A tyrosine on a helix marked this site on YjbL, a UPF0738 family protein from Bacillus subtilis. Two glutamates lay beside it, and the surface continued across neighbouring strands and loops.

The target sequence: MQNRIEILNATLSDDQLRLACQTEGNEAERKPSGQMLVDSDHFAFVYILELADSFEYVIIKEHVWPELKQAHAQKIPVVLEAGDQTIELAGLHEELEYLLENIKDNANYGEEMEEKVKRVFL

The starting binder, a nanobody of 122 residues: EVQLVESGGGLVQPGGSLTLSCAASGFTFSSYSMAWYRQAPGKKRELVAGILPNGSWLYMDSVKGRFTISRDNAKNSVYLQMNSLRAEDTAVYYCAAVRGLHFDWMGGADYWGQGTLVTVSS

A model of the two together, with the target as the first chain:
Amino acid sequence: MQNRIEILNATLSDDQLRLACQTEGNEAERKPSGQMLVDSDHFAFVYILELADSFEYVIIKEHVWPELKQAHAQKIPVVLEAGDQTIELAGLHEELEYLLENIKDNANYGEEMEEKVKRVFL
Amino acid sequence: EVQLVESGGGLVQPGGSLTLSCAASGFTFSSYSMAWYRQAPGKKRELVAGILPNGSWLYMDSVKGRFTISRDNAKNSVYLQMNSLRAEDTAVYYCAAVRGLHFDWMGGADYWGQGTLVTVSS
Repeated sequence: MQNRIEILNATLSDDQLRLACQTEGNEAERKPSGQMLVDSDHFAFVYILELADSFEYVIIKEHVWPELKQAHAQKIPVVLEAGDQTIELAGLHEELEYLLENIKDNANYGEEMEEKVKRVFL
Repeated sequence: EVQLVESGGGLVQPGGSLTLSCAASGFTFSSYSMAWYRQAPGKKRELVAGILPNGSWLYMDSVKGRFTISRDNAKNSVYLQMNSLRAEDTAVYYCAAVRGLHFDWMGGADYWGQGTLVTVSS
């Protein structure tokens, strides 16, 4: 079982997209990895956070995608609010750009995932 | 014809080690990302580790610190060194090739091997 951070909501402003979650705030220091995955079974993008001896997985599901599209178009920094930590998801826009190109031309992620991504981002 | 052929599986005691190999042919190996997936009985297939064309790597949390992925572009091969094996590591291990720089958690890949069985048992 992997450490998952579910995003409750996203708030876009002129200078950042803030992702809210229910994780506790007193955890060890979280560092952005700059790496992303796809979860095609649950229609999510996954951003990896590094801890000293483990990873956490920020799950960015469809309900966040409209705000993410807007932030991506203007390269607005995306930040995660995890308790009392605020973590910029460094490298997210670069990873997302490659991810969108890979999914658009690659049915191996599944037809439904490709269709959902096209509807919002392409 | 594209082929990915895994080898190195077998029976091993808990705490033991195995090295899996995957020999690739029929595509431009050095331009593909390579991954190992595994499927335990009654479970969904899951990503274990991935390695990009440039050698950058990714491990899932369950294997971090115990498994090492590597690639040899001159031999068109990818390897998984598995140390400190546990009963939970028992699965069929699959080699996969992915066009692009991102992995799908549950197995969106362009090419797949037939798998090699690893059994960790007393």

All the structures and outcomes here were computed from predicted interfaces, not measured. Residues were numbered sequentially along each chain, without an antibody numbering scheme.

At the start, the binder's CDR3 loop laid L101 and H102 against that tyrosine, target Y98, while F103 and W105 paired their backbones with target V38. CDR2 and nearby framework residues covered target Q35, L37, F55 and Y57. This design was the first running best.

## Candidate 1: L101Q

The CDR3 substitution L101Q left predicted binding essentially unchanged. Like leucine, glutamine rested against target Y98, and it added a hydrogen bond to target E95. That bond may have done little more than repay the cost of taking polar groups out of water. Leucine stayed.

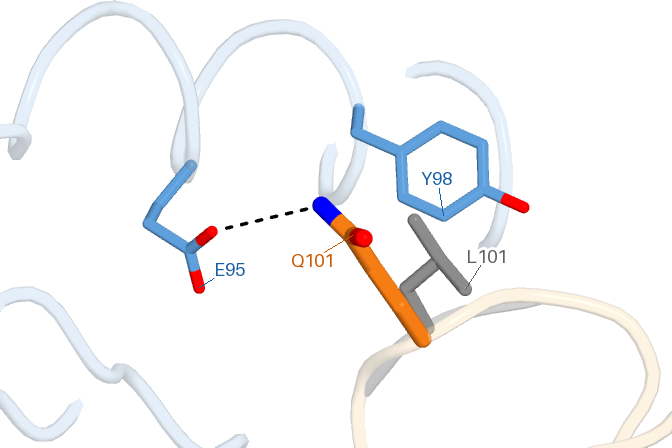
L101Q, with the old side chain in gray, the new one in orange, and target E95 and Y98 in blue. Throughout, dashed lines are the polar contacts of just the one model drawn; a bond that most other predictions lack is treated as absent in the text.

## Candidate 2: V98F

With V98F, also in CDR3, the design ranked far lower than the running best. Valine had only grazed target Y109, and with phenylalanine the binder could not be placed reliably. Perhaps the bulky ring disturbed the loop's shape, though the contacts could not show this.

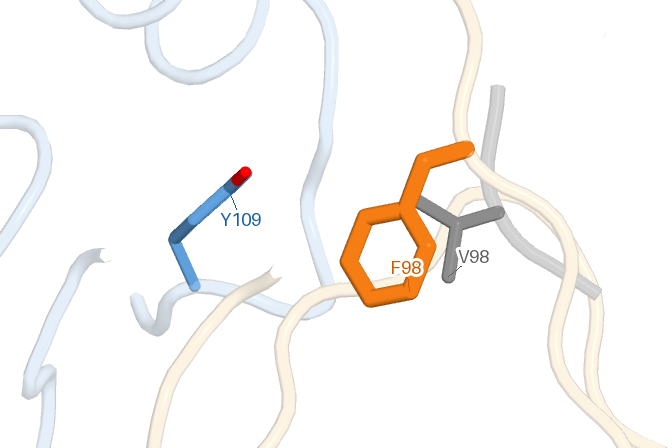
V98F beside target Y109.

## Candidate 3: H102R

H102R scored far below the running best. This CDR3 histidine had nestled among target M36, E95, Y98 and L99, hydrogen bonding to E95. The arginine variant gave no dependable complex. A long, charged side chain probably suited this partly hydrophobic pocket poorly.

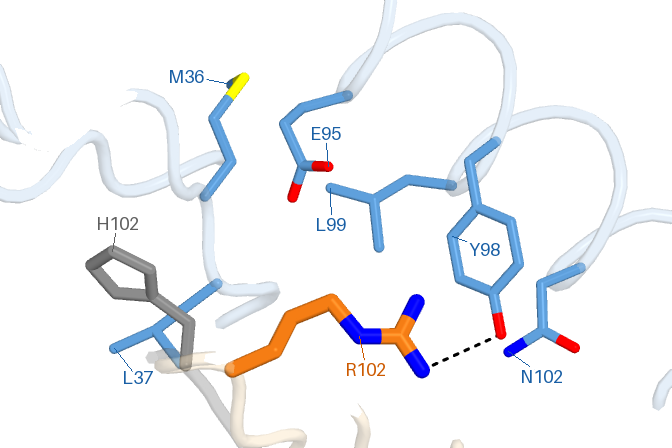
H102R, with the old binder overlaid on the new pose, near target M36, E95, Y98 and L99.

## Candidate 4: H102V and W105H

Together, H102V and W105H greatly reduced predicted binding, and the binder's placement became uncertain. Valine removed the ring from the pocket, while histidine shrank a CDR3 side chain that had spanned target D39, V46, Y57 and I59. Either loss could have been responsible, and neither substitution was kept.

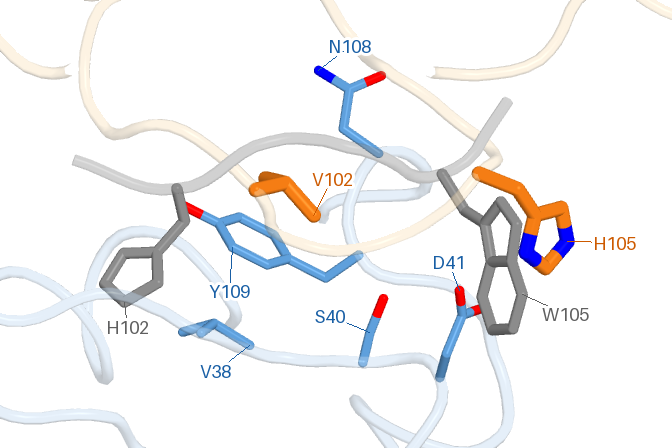
W105H and H102V, with the old binder overlaid on the new pose, and target V38, S40, D41, N108 and Y109.

## Candidate 5: L58M

In CDR2, L58M ranked about level with the running best. Methionine leaned on target L37 as leucine had, suggesting that one hydrophobic side chain could stand in for the other. The starting design remained the running best.

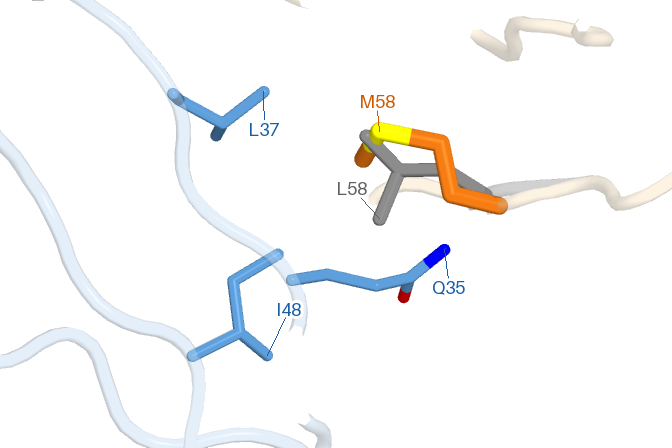
L58M with target Q35, L37 and I48.

## Candidate 6: W57T and L101R

The pair W57T, in CDR2, and L101R, in CDR3, came out far ahead in the prediction. Threonine preserved tryptophan's backbone hydrogen bond to target Q35. Arginine kept leucine's contact with target Y98 and added salt bridges to E94 and E95.

Why might arginine have suited this spot? Its hydrocarbon stem could lie along the tyrosine while its positive tip met the glutamates, a charge pairing unavailable to glutamine. Still, this comparison could not divide the credit between the substitutions. Both entered the running best.

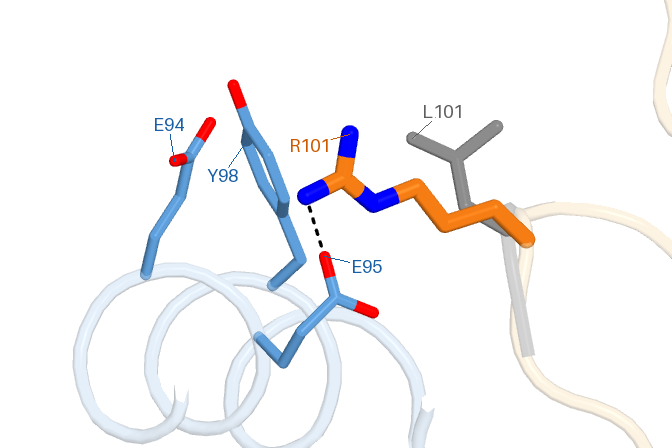
L101R with target E94, E95 and Y98.

## Candidate 7: M106N

M106N, in CDR3, scored slightly above the running best and was carried forward. Methionine had pressed against target D41, whereas asparagine only brushed D39 and D41. A small polar group may have been more comfortable beside these acids, although no new bond explained the gain.

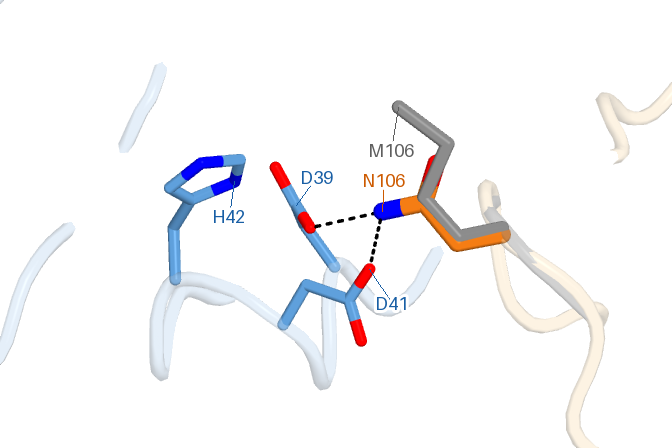
M106N near target D39, D41 and H42.

## Candidate 8: L58N

Predicted binding was reduced by L58N. In the running best, leucine lay against target Q35, L37 and I48. Asparagine traded that packing for a hydrogen bond to Q35, and binder M60 also lost touch with target L37 and Y57. The bond apparently could not replace the hydrophobic cover, and leucine stayed.

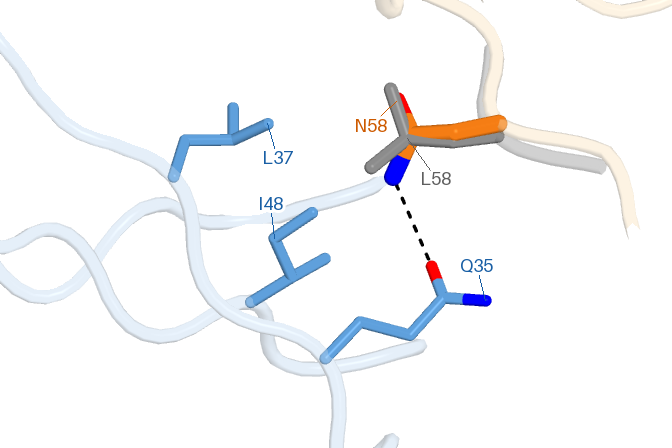
L58N with target Q35, L37 and I48.

## Candidate 9: W105F and A109Q

The candidate carrying W105F and A109Q, both in CDR3, ranked lower and was set aside. Phenylalanine retained the backbone pairing with target V38 and touched M1 and L37, but no longer reached I59. Position 109 made only glancing contact with target N108, before and after. The smaller ring seemed the likelier cause, but neither substitution was tested alone.

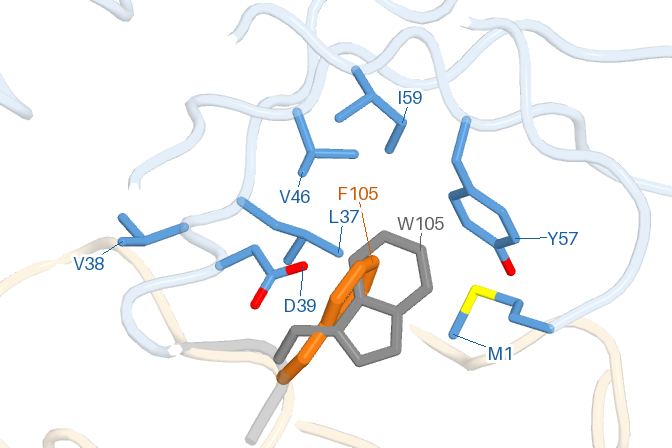
W105F among target L37, V38, D39, V46, Y57 and I59.

## Candidate 10: F103W

F103W came out behind in the prediction. Both residues held target V38 through the CDR3 backbone, so the larger ring added no contact of its own. Elsewhere, binder L58 and M60 slipped off target L37, hinting that the extra bulk had shifted the binder. Phenylalanine was retained.

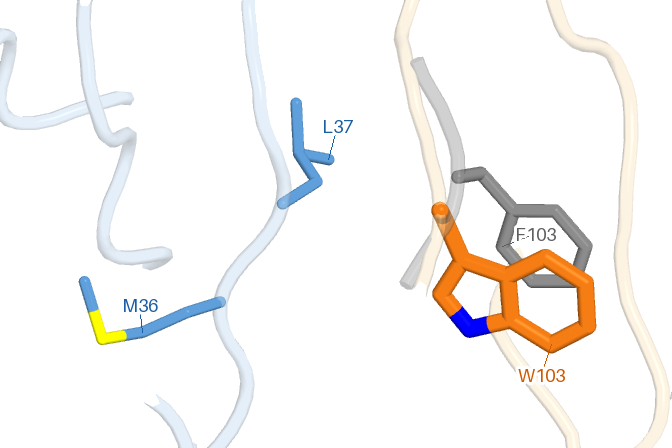
F103W beside target M36 and L37.

## Candidate 11: H102Y

H102Y scored roughly even with the running best and was not adopted. Tyrosine filled histidine's pocket and still hydrogen bonded to target E95, also reaching that residue's backbone and target N102. Set beside the arginine result, this suggested a preference for a flat ring able to hydrogen bond, with no evident reward for extra contacts.

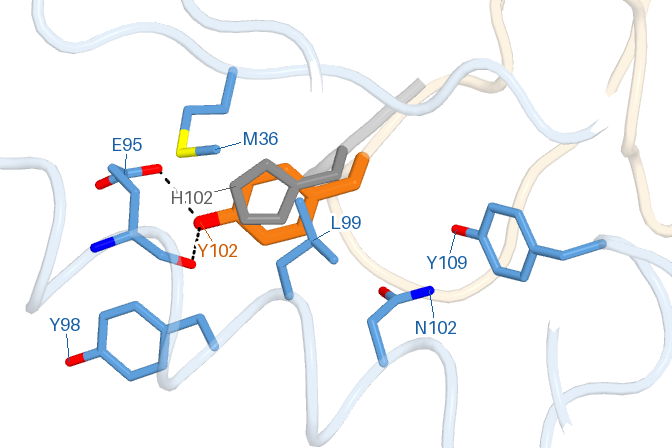
H102Y among target M36, E95, Y98, L99 and N102.

## Candidate 12: R99Y and N106Q

After R99Y and N106Q, predicted binding was much the same. Old and new side chains alike only skimmed the target, position 99 near target N102 and N106, and position 106 near target D41. Such light contact may have made these CDR3 positions tolerant, although opposing effects could have cancelled. The running best stood.

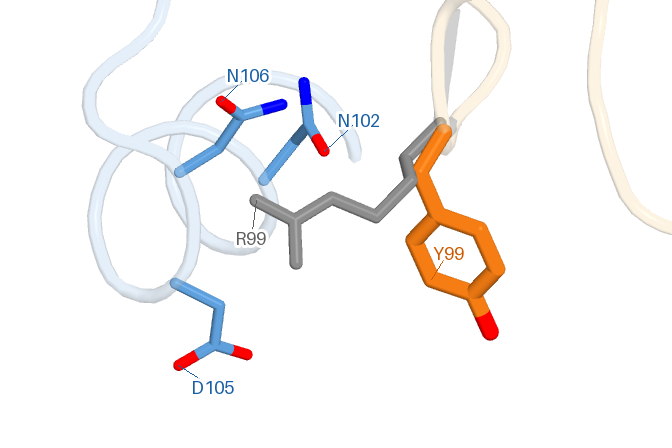
R99Y near target N102, D105 and N106.

## Candidate 13: R101M

R101M ranked lower than the running best. Arginine had formed a salt bridge with target E95 and lain along Y98, while methionine found no lasting contact. This single substitution showed that arginine mattered in its own right, probably through its charge, and it stayed.

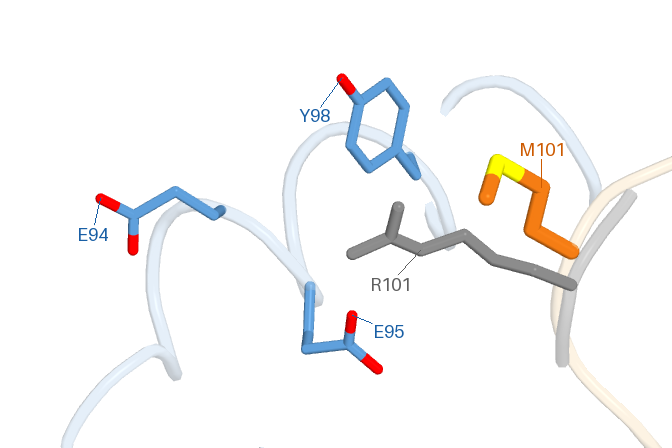
R101M with target E94, E95 and Y98.

## Candidate 14: D104H

With D104H, in CDR3, predicted binding improved. Aspartate had hydrogen bonded to target S40 and touched Y109. Histidine gave up the bond to the S40 backbone but kept one to its side chain, settled against V38, N108 and Y109, and bonded to the N108 backbone. The ring probably filled this space better, and shedding a negative charge near target D39 may have helped. D104H joined the running best.

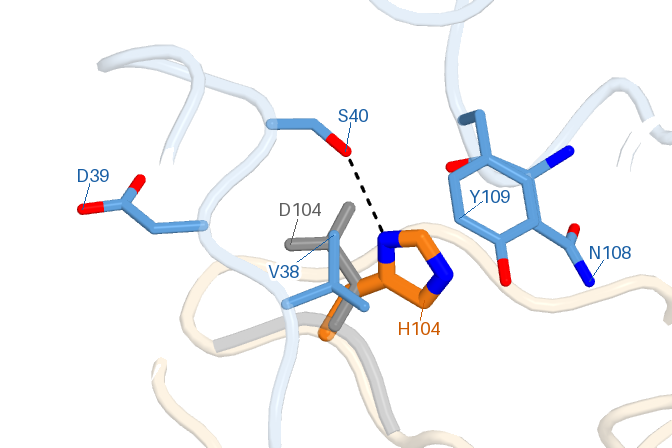
D104H among target V38, D39, S40, N108 and Y109.

## Candidate 15: L58T

L58T scored below the running best and was dropped. Like asparagine, threonine hydrogen bonded to target Q35 but surrendered leucine's packing against Q35, L37 and I48. Again, a short polar side chain seemed a poor match for this largely hydrophobic patch.

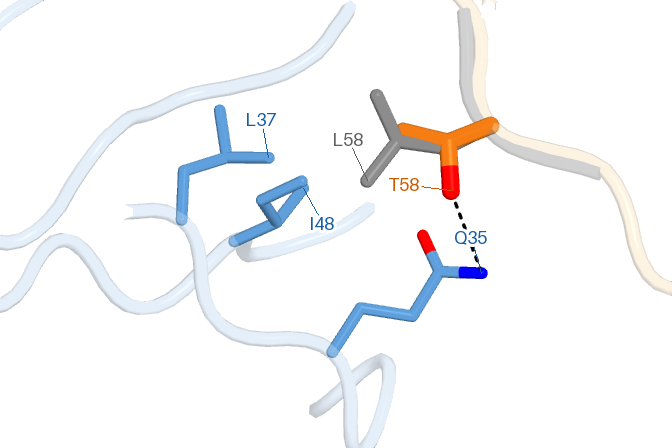
L58T with target Q35, L37 and I48.

## What the predictions favored

The best design overall was candidate 14, which carried W57T, L101R, D104H and M106N. It ranked far higher than the start, with a confidently predicted interface.

Its sequence: EVQLVESGGGLVQPGGSLTLSCAASGFTFSSYSMAWYRQAPGKKRELVAGILPNGSTLYMDSVKGRFTISRDNAKNSVYLQMNSLRAEDTAVYYCAAVRGRHFHWNGGADYWGQGTLVTVSS

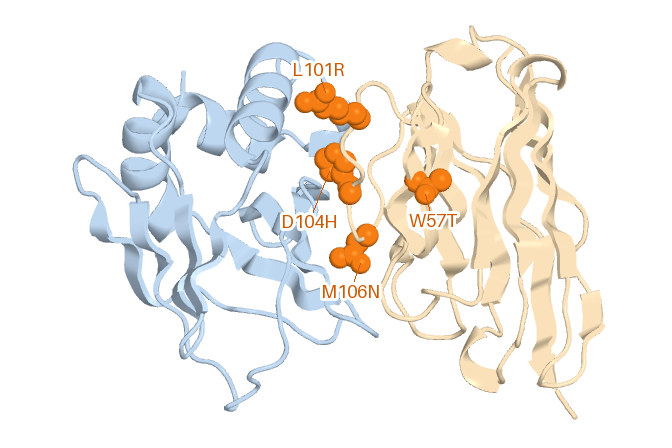
The final complex, with the target in pale blue, the binder in pale orange, and side chains that differed from the start as orange spheres.

So what did this target want? In the predictions, CDR3 carried much of the interface. They favored arginine at binder position 101, facing the target's glutamates and Y98, and a hydrogen-bonding ring, histidine or tyrosine, at 102. Histidine outdid aspartate at 104, while F103 and W105 supplied the backbone pairing with target V38. Tryptophan's broad ring looked worth keeping at 105, although it was never replaced alone, and asparagine had a slight edge over methionine at 106. In CDR2, the predictions favored leucine or methionine at 58, over target L37.

They disfavored extra bulk at binder positions 98 and 103, arginine at 102, and short polar residues at 58, where gaining a hydrogen bond came with losing hydrophobic packing.